# Mutating a minibinder against a TNase-like protein

The target was a TNase-like domain-containing protein from Burkholderiales.

Target sequence: MSGFRWVLWVPVLAGLTGAFAFSGTVTHVTDGDTVWVRPDGSRPVPVRLYGIDAPESCQAGGPEATEALATRVLRREVTVDSSAHDGYGRVVGTVWLRGEDIGAWLVAQGHAWSPGYRRANGPYADEERLARTRHRGLFAAPAIEPRQFRRDHGPCPRPPGKRQPATGR

Starting binder: DPRFPYYFFLVPAAEAARYRPGPFRIGDYDIQILRVRSLRTGERLALVIISSRDGEIDRESAERIFALVRAEQQ

Modelled complex:
Amino acid sequence: MSGFRWVLWVPVLAGLTGAFAFSGTVTHVTDGDTVWVRPDGSRPVPVRLYGIDAPESCQAGGPEATEALATRVLRREVTVDSSAHDGYGRVVGTVWLRGEDIGAWLVAQGHAWSPGYRRANGPYADEERLARTRHRGLFAAPAIEPRQFRRDHGPCPRPPGKRQPATGR
Amino acid sequence: DPRFPYYFFLVPAAEAARYRPGPFRIGDYDIQILRVRSLRTGERLALVIISSRDGEIDRESAERIFALVRAEQQ
């Protein structure tokens, strides 16, 4: 029982030696921080964007973040850089579109936060500050971060009817 | 034990060439093997992604299926 790291093939003692990259086409955008990337000859792989936290689907700003991400990356070739971290059953990584960090772009546009951990700033703290200073998107009005929203409201309800599988097409 | 749509395992470079890319099945589980590149060394690695056709999968099941995948690649 214990541990949800796939540590058997990635040495923990050497740190995150399992960092890897692959490329593919974005075939689906689930929400403002999750995309599906299809490598050539493969099924789509779900990828969570590292270092950002987009509004939940039922949270204010959620549909806008999803649409912004989809407009930017859907059907386009991206590169995914990932670390061998404890995942939630998804690849967690940085998504690059022609050299541009899409997570950074989302935060700079005001479509996501870049929360820190313990006293460390999030990886896109500068982009978040820019978005706040320019009153972009989520930062144009008071907003609740997704972690607090989840605590206060629980998970977003599913739409009525049959639920889409977690897999993208 | 948490349940997710997928679990993945990274195969080190020393063994990665034995893993053939592509999709296949073991019982009720879908397997996808990808070639990926180590960001630290540039070496070719294999990423093994395991999912259940019937829903979410837990770590214990994913580890059991990964052991079977590994045995098939010998």

All structures and outcomes here were computed predictions, and none was measured in an experiment.

## L39Y

The binder's loop residue Leu39 lay against the target's Ala19, Phe20, Ala21 and Asp81, with a backbone hydrogen bond to Ala19. With tyrosine there, the candidate scored below the starting design, which remained the baseline. The hydrogen bond survived, but the binder shifted and the Ala21 contact disappeared, suggesting that the ring fitted less well than leucine.

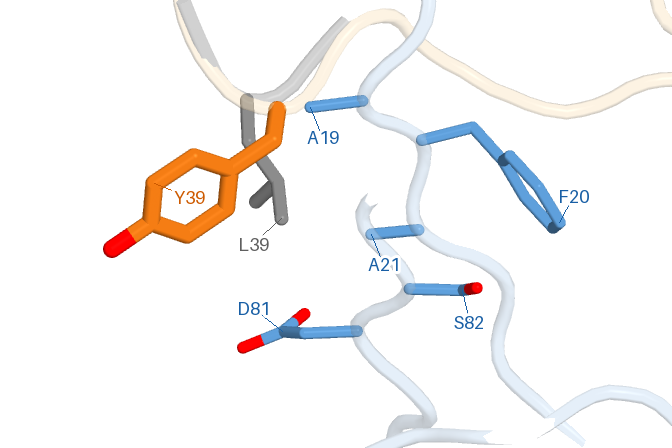
L39Y near the target's Ala19, Phe20, Ala21 and Asp81, with the old side chain gray, the new one orange and target residues blue. Throughout, dashed lines are the polar contacts of just the one model drawn; the description keeps to bonds found in a majority of the models.

## Y6H + F9L + L10I

In the binder, Tyr6 touched the target's Pro46 and Gly89, Leu10 touched Gly18 and Phe20, and Phe9 had no stable partner. This candidate also scored below the baseline. His6 exchanged Pro46 for Thr167, Ile10 kept leucine's contacts, and the binder's Phe4 left the target's Tyr88 and Gly89. Weaker loop packing may have mattered, but no single mutation could be blamed.

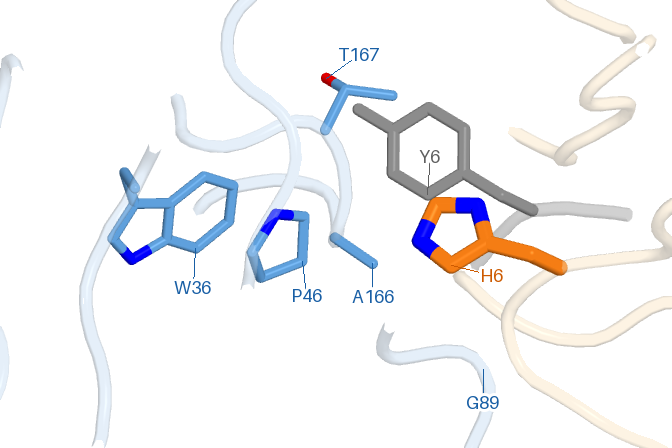
Y6H with the target's Pro46, Gly89 and Thr167.

## Y6W + L39N + R70Y

These mutations replaced the binder's Tyr6, beside the target's Pro46 and Gly89; Leu39, beside Ala19 to Ala21 and Asp81; and the helical Arg70, which made no lasting contact. Together they scored below the baseline. Trp6 added contact with Arg90 and a backbone bond to Gly89, while Asn39 hydrogen-bonded to Asp81 but lost Ala21. The added bonds evidently did not guarantee a better interface.

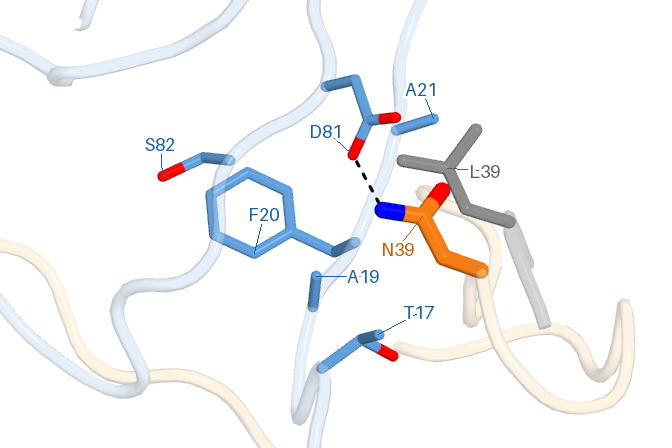
L39N with the target's Ala19, Phe20, Ala21 and Asp81.

## F8H

Phe8, in the binder's first strand, rested on the target's Phe20, Arg90 and Val91. Histidine scored above the baseline, and F8H was carried forward. His8 gave up Arg90, kept Phe20 and Val91, and hydrogen-bonded to the backbone of Gly89. As the binder shifted, its Tyr6 gained Val91 and a bond to the Pro46 backbone, and its Tyr7 reached Gly89. A ring able both to pack and to hydrogen-bond probably suited this border between hydrophobic side chains and exposed backbone.

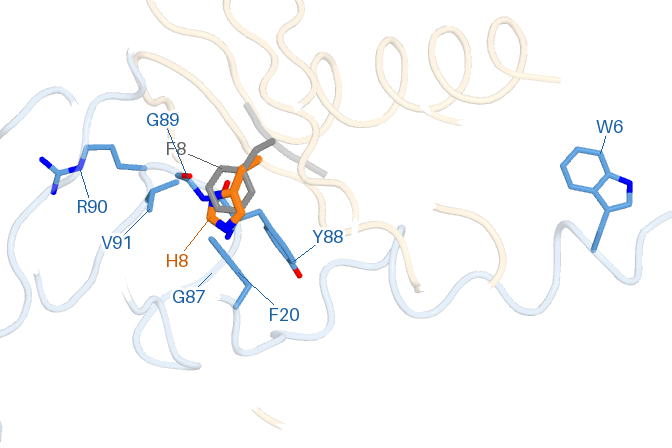
F8H among the target's Phe20, Gly89, Arg90 and Val91.

## L34E

In the baseline, Leu34 of the binder's third strand met the target's Phe22, Pro39 and Val45. The glutamate candidate scored far below it, and no reliable binding arrangement was predicted. Burying a carboxylate among nonpolar side chains would strip away its water without supplying a partner, a likely cause.

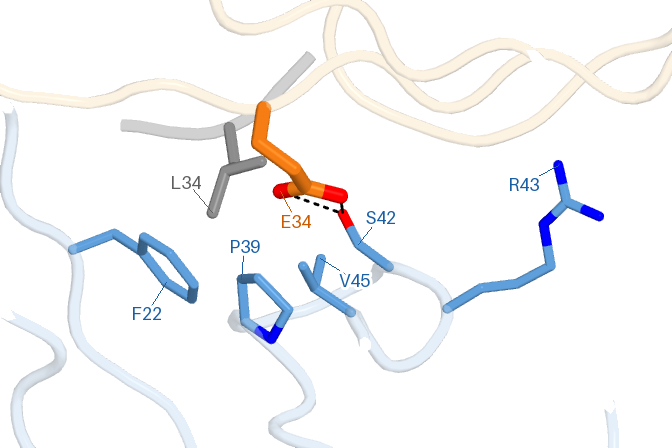
L34E with the target's Phe22, Pro39 and Val45.

## L10W + P12M + R40Y

The binder's Leu10 contacted the target's Gly18 and Phe20, Arg40 only grazed Ala19, and Pro12 had no consistent contact. Changing all three gave a candidate that scored far below the baseline and could not be placed confidently. Tryptophan may have crowded Phe20, or losing proline may have loosened the loop, but these effects could not be separated.

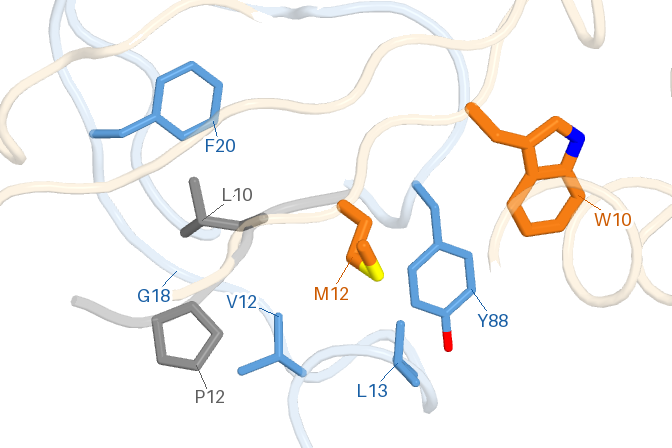
L10W and P12M laid onto the earlier design's pose, near the target's Leu13, Gly18 and Phe20.

## Y7L

Tyr7, in the binder's first strand, leaned on the target's Tyr88 and Gly89. Leucine scored about level with the baseline and was not adopted. It kept both contacts, so neither the ring nor the hydroxyl appeared essential.

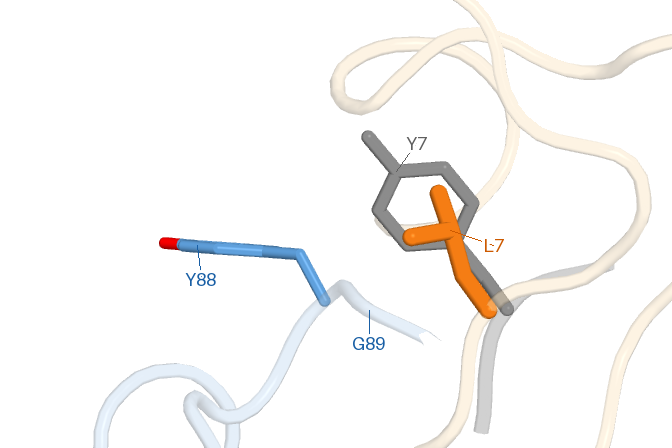
Y7L beside the target's Tyr88 and Gly89.

## R53P

Arg53 sat in a binder loop without steady contact with the target. The proline candidate scored above the baseline and replaced it. Pro53 made no steady contact either, although the binder's His8 gained a backbone bond to the target's Gly89. Proline restricts backbone motion and may have stiffened the loop, but local contacts did not explain the gain.

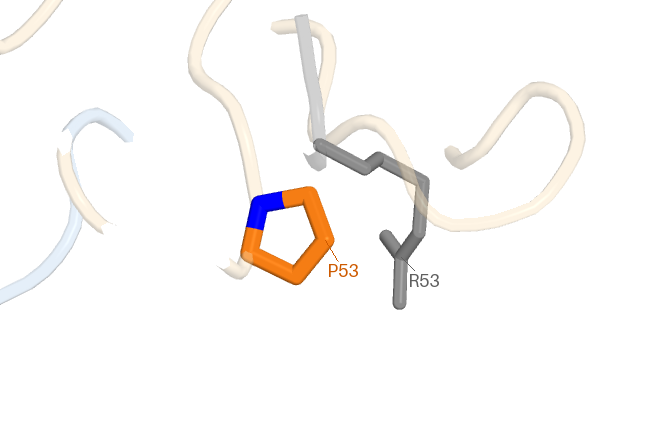
R53P, with no target residue close enough to be drawn.

## S38L

Ser38, in the binder's third strand, just brushed the target's Ala19 and Phe20. With leucine, the candidate scored far below the baseline. Leu38 reached the target's Gly18, but the binder's Tyr6, Tyr7 and His8 lost Val91, Gly89 and Phe20, respectively. The larger side chain seemed to gain its contact by disturbing more valuable ones.

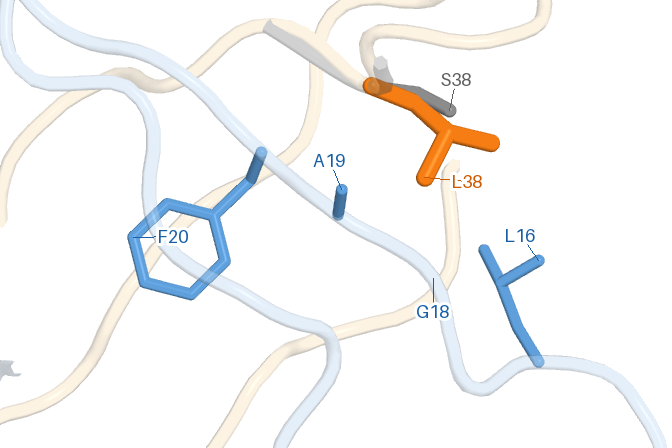
S38L, with the old binder laid onto the new pose, near the target's Gly18, Ala19 and Phe20.

## L47K

From the binder's fourth strand, Leu47 pressed against the target's Phe20. Lysine scored far below the baseline, leaving the position of the binder uncertain. A charged group was probably costly in the hydrophobic cluster around that ring.

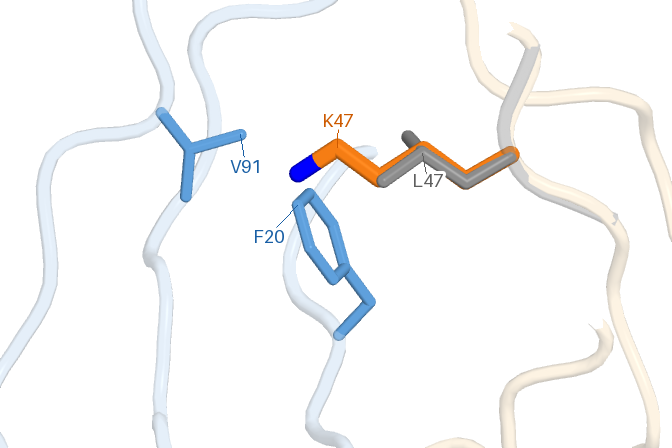
L47K laid onto the earlier design's pose, with the target's Phe20 and Val91.

## L47I

The same binder leucine, against the target's Phe20, was next changed to isoleucine. This scored below the baseline, though less severely than lysine. Ile47 still touched Phe20, so no lost contact explained the drop. Its branch nearer the backbone may have fitted less closely, implying that shape mattered as well as hydrophobicity.

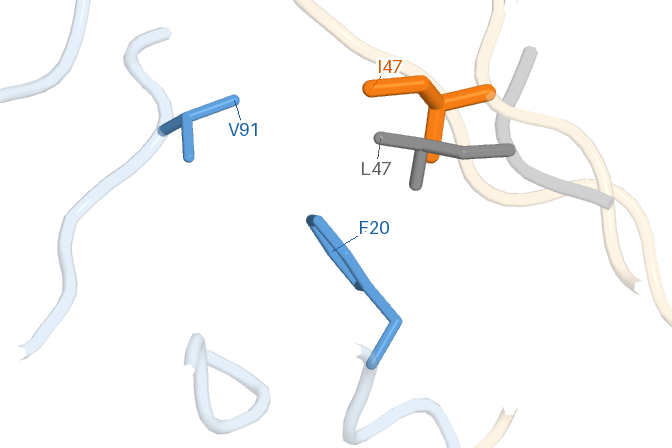
L47I with the target's Phe20 and Val91.

## F4M + Q32F + I49E

On the binder, Phe4 touched the target's Gly89 and Arg90, Gln32 hydrogen-bonded to Ser42, and Ile49 rested on Val45. The triple mutant scored far below the baseline and yielded no dependable complex. It removed an aromatic ring, took away a hydrogen-bonding side chain and put a charge where Val45 had been covered; any of these could have contributed.

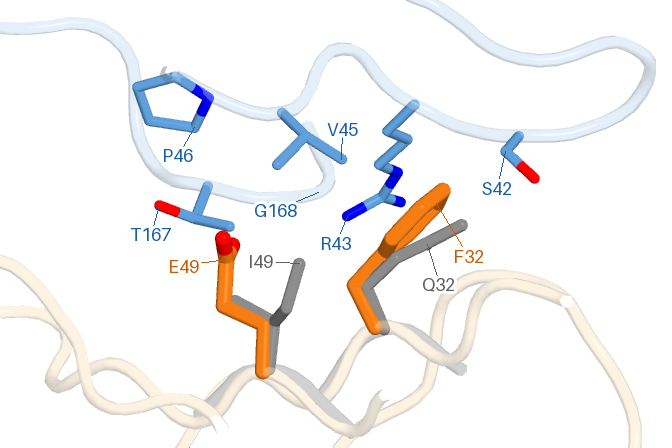
Q32F and I49E laid onto the earlier design's pose, near the target's Ser42, Arg43 and Val45.

## R40L

The binder's loop residue Arg40 made only glancing contact with the target's Ala19. Leucine scored much the same as the baseline, which was retained. Leu40 found no steady partner, consistent with a peripheral position. The backbone bond between the binder's His8 and the target's Gly89 vanished at no evident cost.

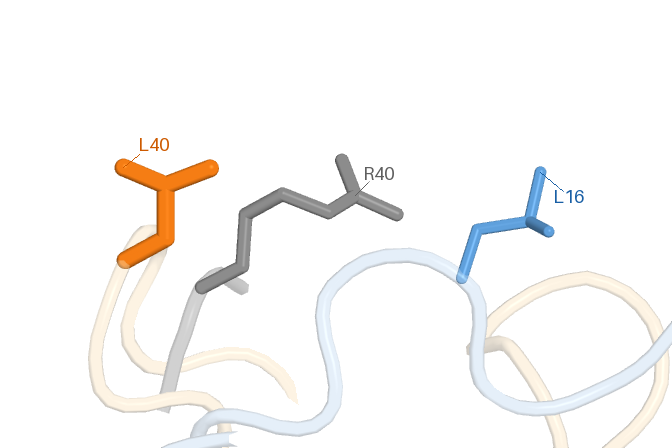
R40L near the target's Leu16.

## L39W

Tryptophan replaced the binder's Leu39, which covered the target's Ala19, Phe20, Ala21 and Asp81. The candidate scored far below the baseline. Trp39 hydrogen-bonded to the backbone of Ser82 but lost Ala21 and the backbone bond to Ala19, while the binder's Leu34 left Phe22. Tyrosine and asparagine had also lost Ala21, so leucine's particular shape probably suited this spot.

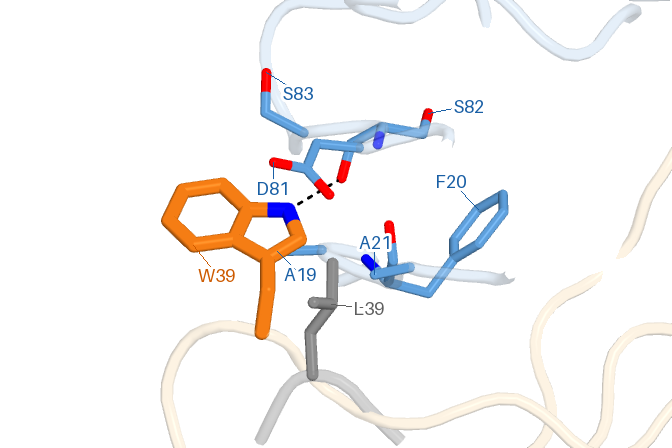
L39W with the target's Ala19, Phe20, Ala21, Asp81 and Ser82.

## F4L

Phe4, in the binder's N-terminal loop, lay on the target's Gly89 and Arg90. Changing it to leucine gave a candidate that scored below the baseline. Leu4 touched only Gly89. A flat ring may have covered this stretch of target loop better than a smaller, branched side chain.

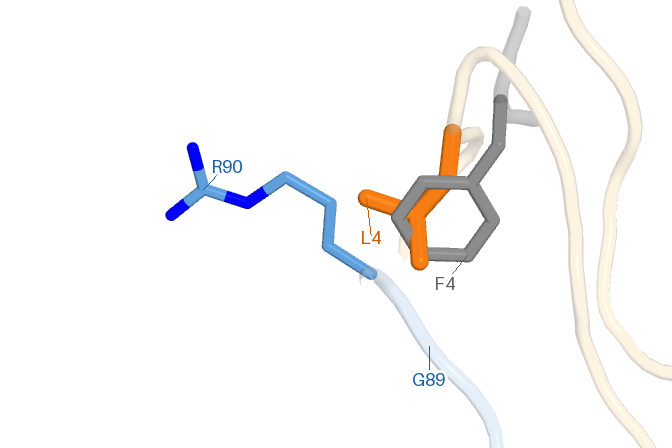
F4L beside the target's Gly89 and Arg90.

## F4Y + P23V + L34I

The binder's Phe4 contacted the target's Gly89 and Arg90, Pro23 in the second strand contacted Arg43, and Leu34 contacted Phe22, Pro39 and Val45. This combination scored above the baseline, and all three mutations were kept. Tyr4 held only Gly89, Val23 stayed on Arg43, and Ile34 retained Phe22 and Pro39. The binder shifted, and its Gln32 gained packing against Arg43 and a hydrogen bond to that residue's backbone. This may have helped, but no individual mutation could be credited.

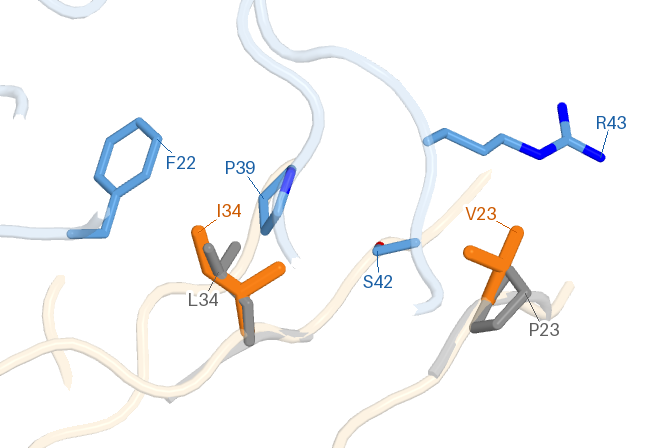
L34I and P23V, with the old binder laid onto the new pose, near the target's Phe22, Pro39 and Arg43.

## What the target wants from a binder

The best design carried F4Y + F8H + P23V + L34I + R53P. It scored far above the start, with a confidently predicted interface.

Final binder: DPRYPYYHFLVPAAEAARYRPGVFRIGDYDIQIIRVRSLRTGERLALVIISSPDGEIDRESAERIFALVRAEQQ

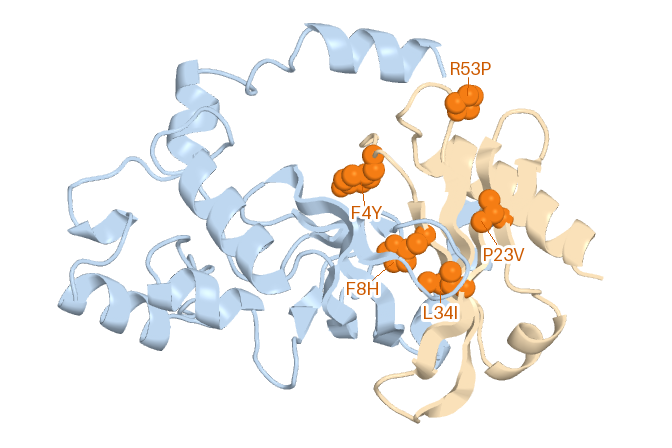
The final complex, with the target pale blue, the binder pale orange and side chains that differ from the start as orange spheres.

The predictions favored a hydrophobic center around the target's Phe20 and Phe22, covered by binder positions 8, 10, 34, 36, 39 and 47, with Ile49 on the target's Val45. Leucine was preferred at 39 and 47, while 34 accepted leucine or isoleucine. Backbone bonds from the binder's Arg37 and Leu39 to the target's Ala21 and Ala19 aligned the chains.

Around that center, the models favored side chains that could both pack and hydrogen-bond: the binder's His8 at the target's Gly89, Tyr6 at Pro46 and Val91, and Gln32 at Ser42 and Arg43. An aromatic ring appeared preferable at binder position 4, and proline helped at 53, away from the interface. Positions 7 and 40 tolerated leucine.

The predictions argued against charge at binder positions 34 and 47, a bulky replacement for Ser38, and large rings at 39. New hydrogen bonds tended to accompany gains only when the packing around the target's Phe20 and Ala21 was preserved.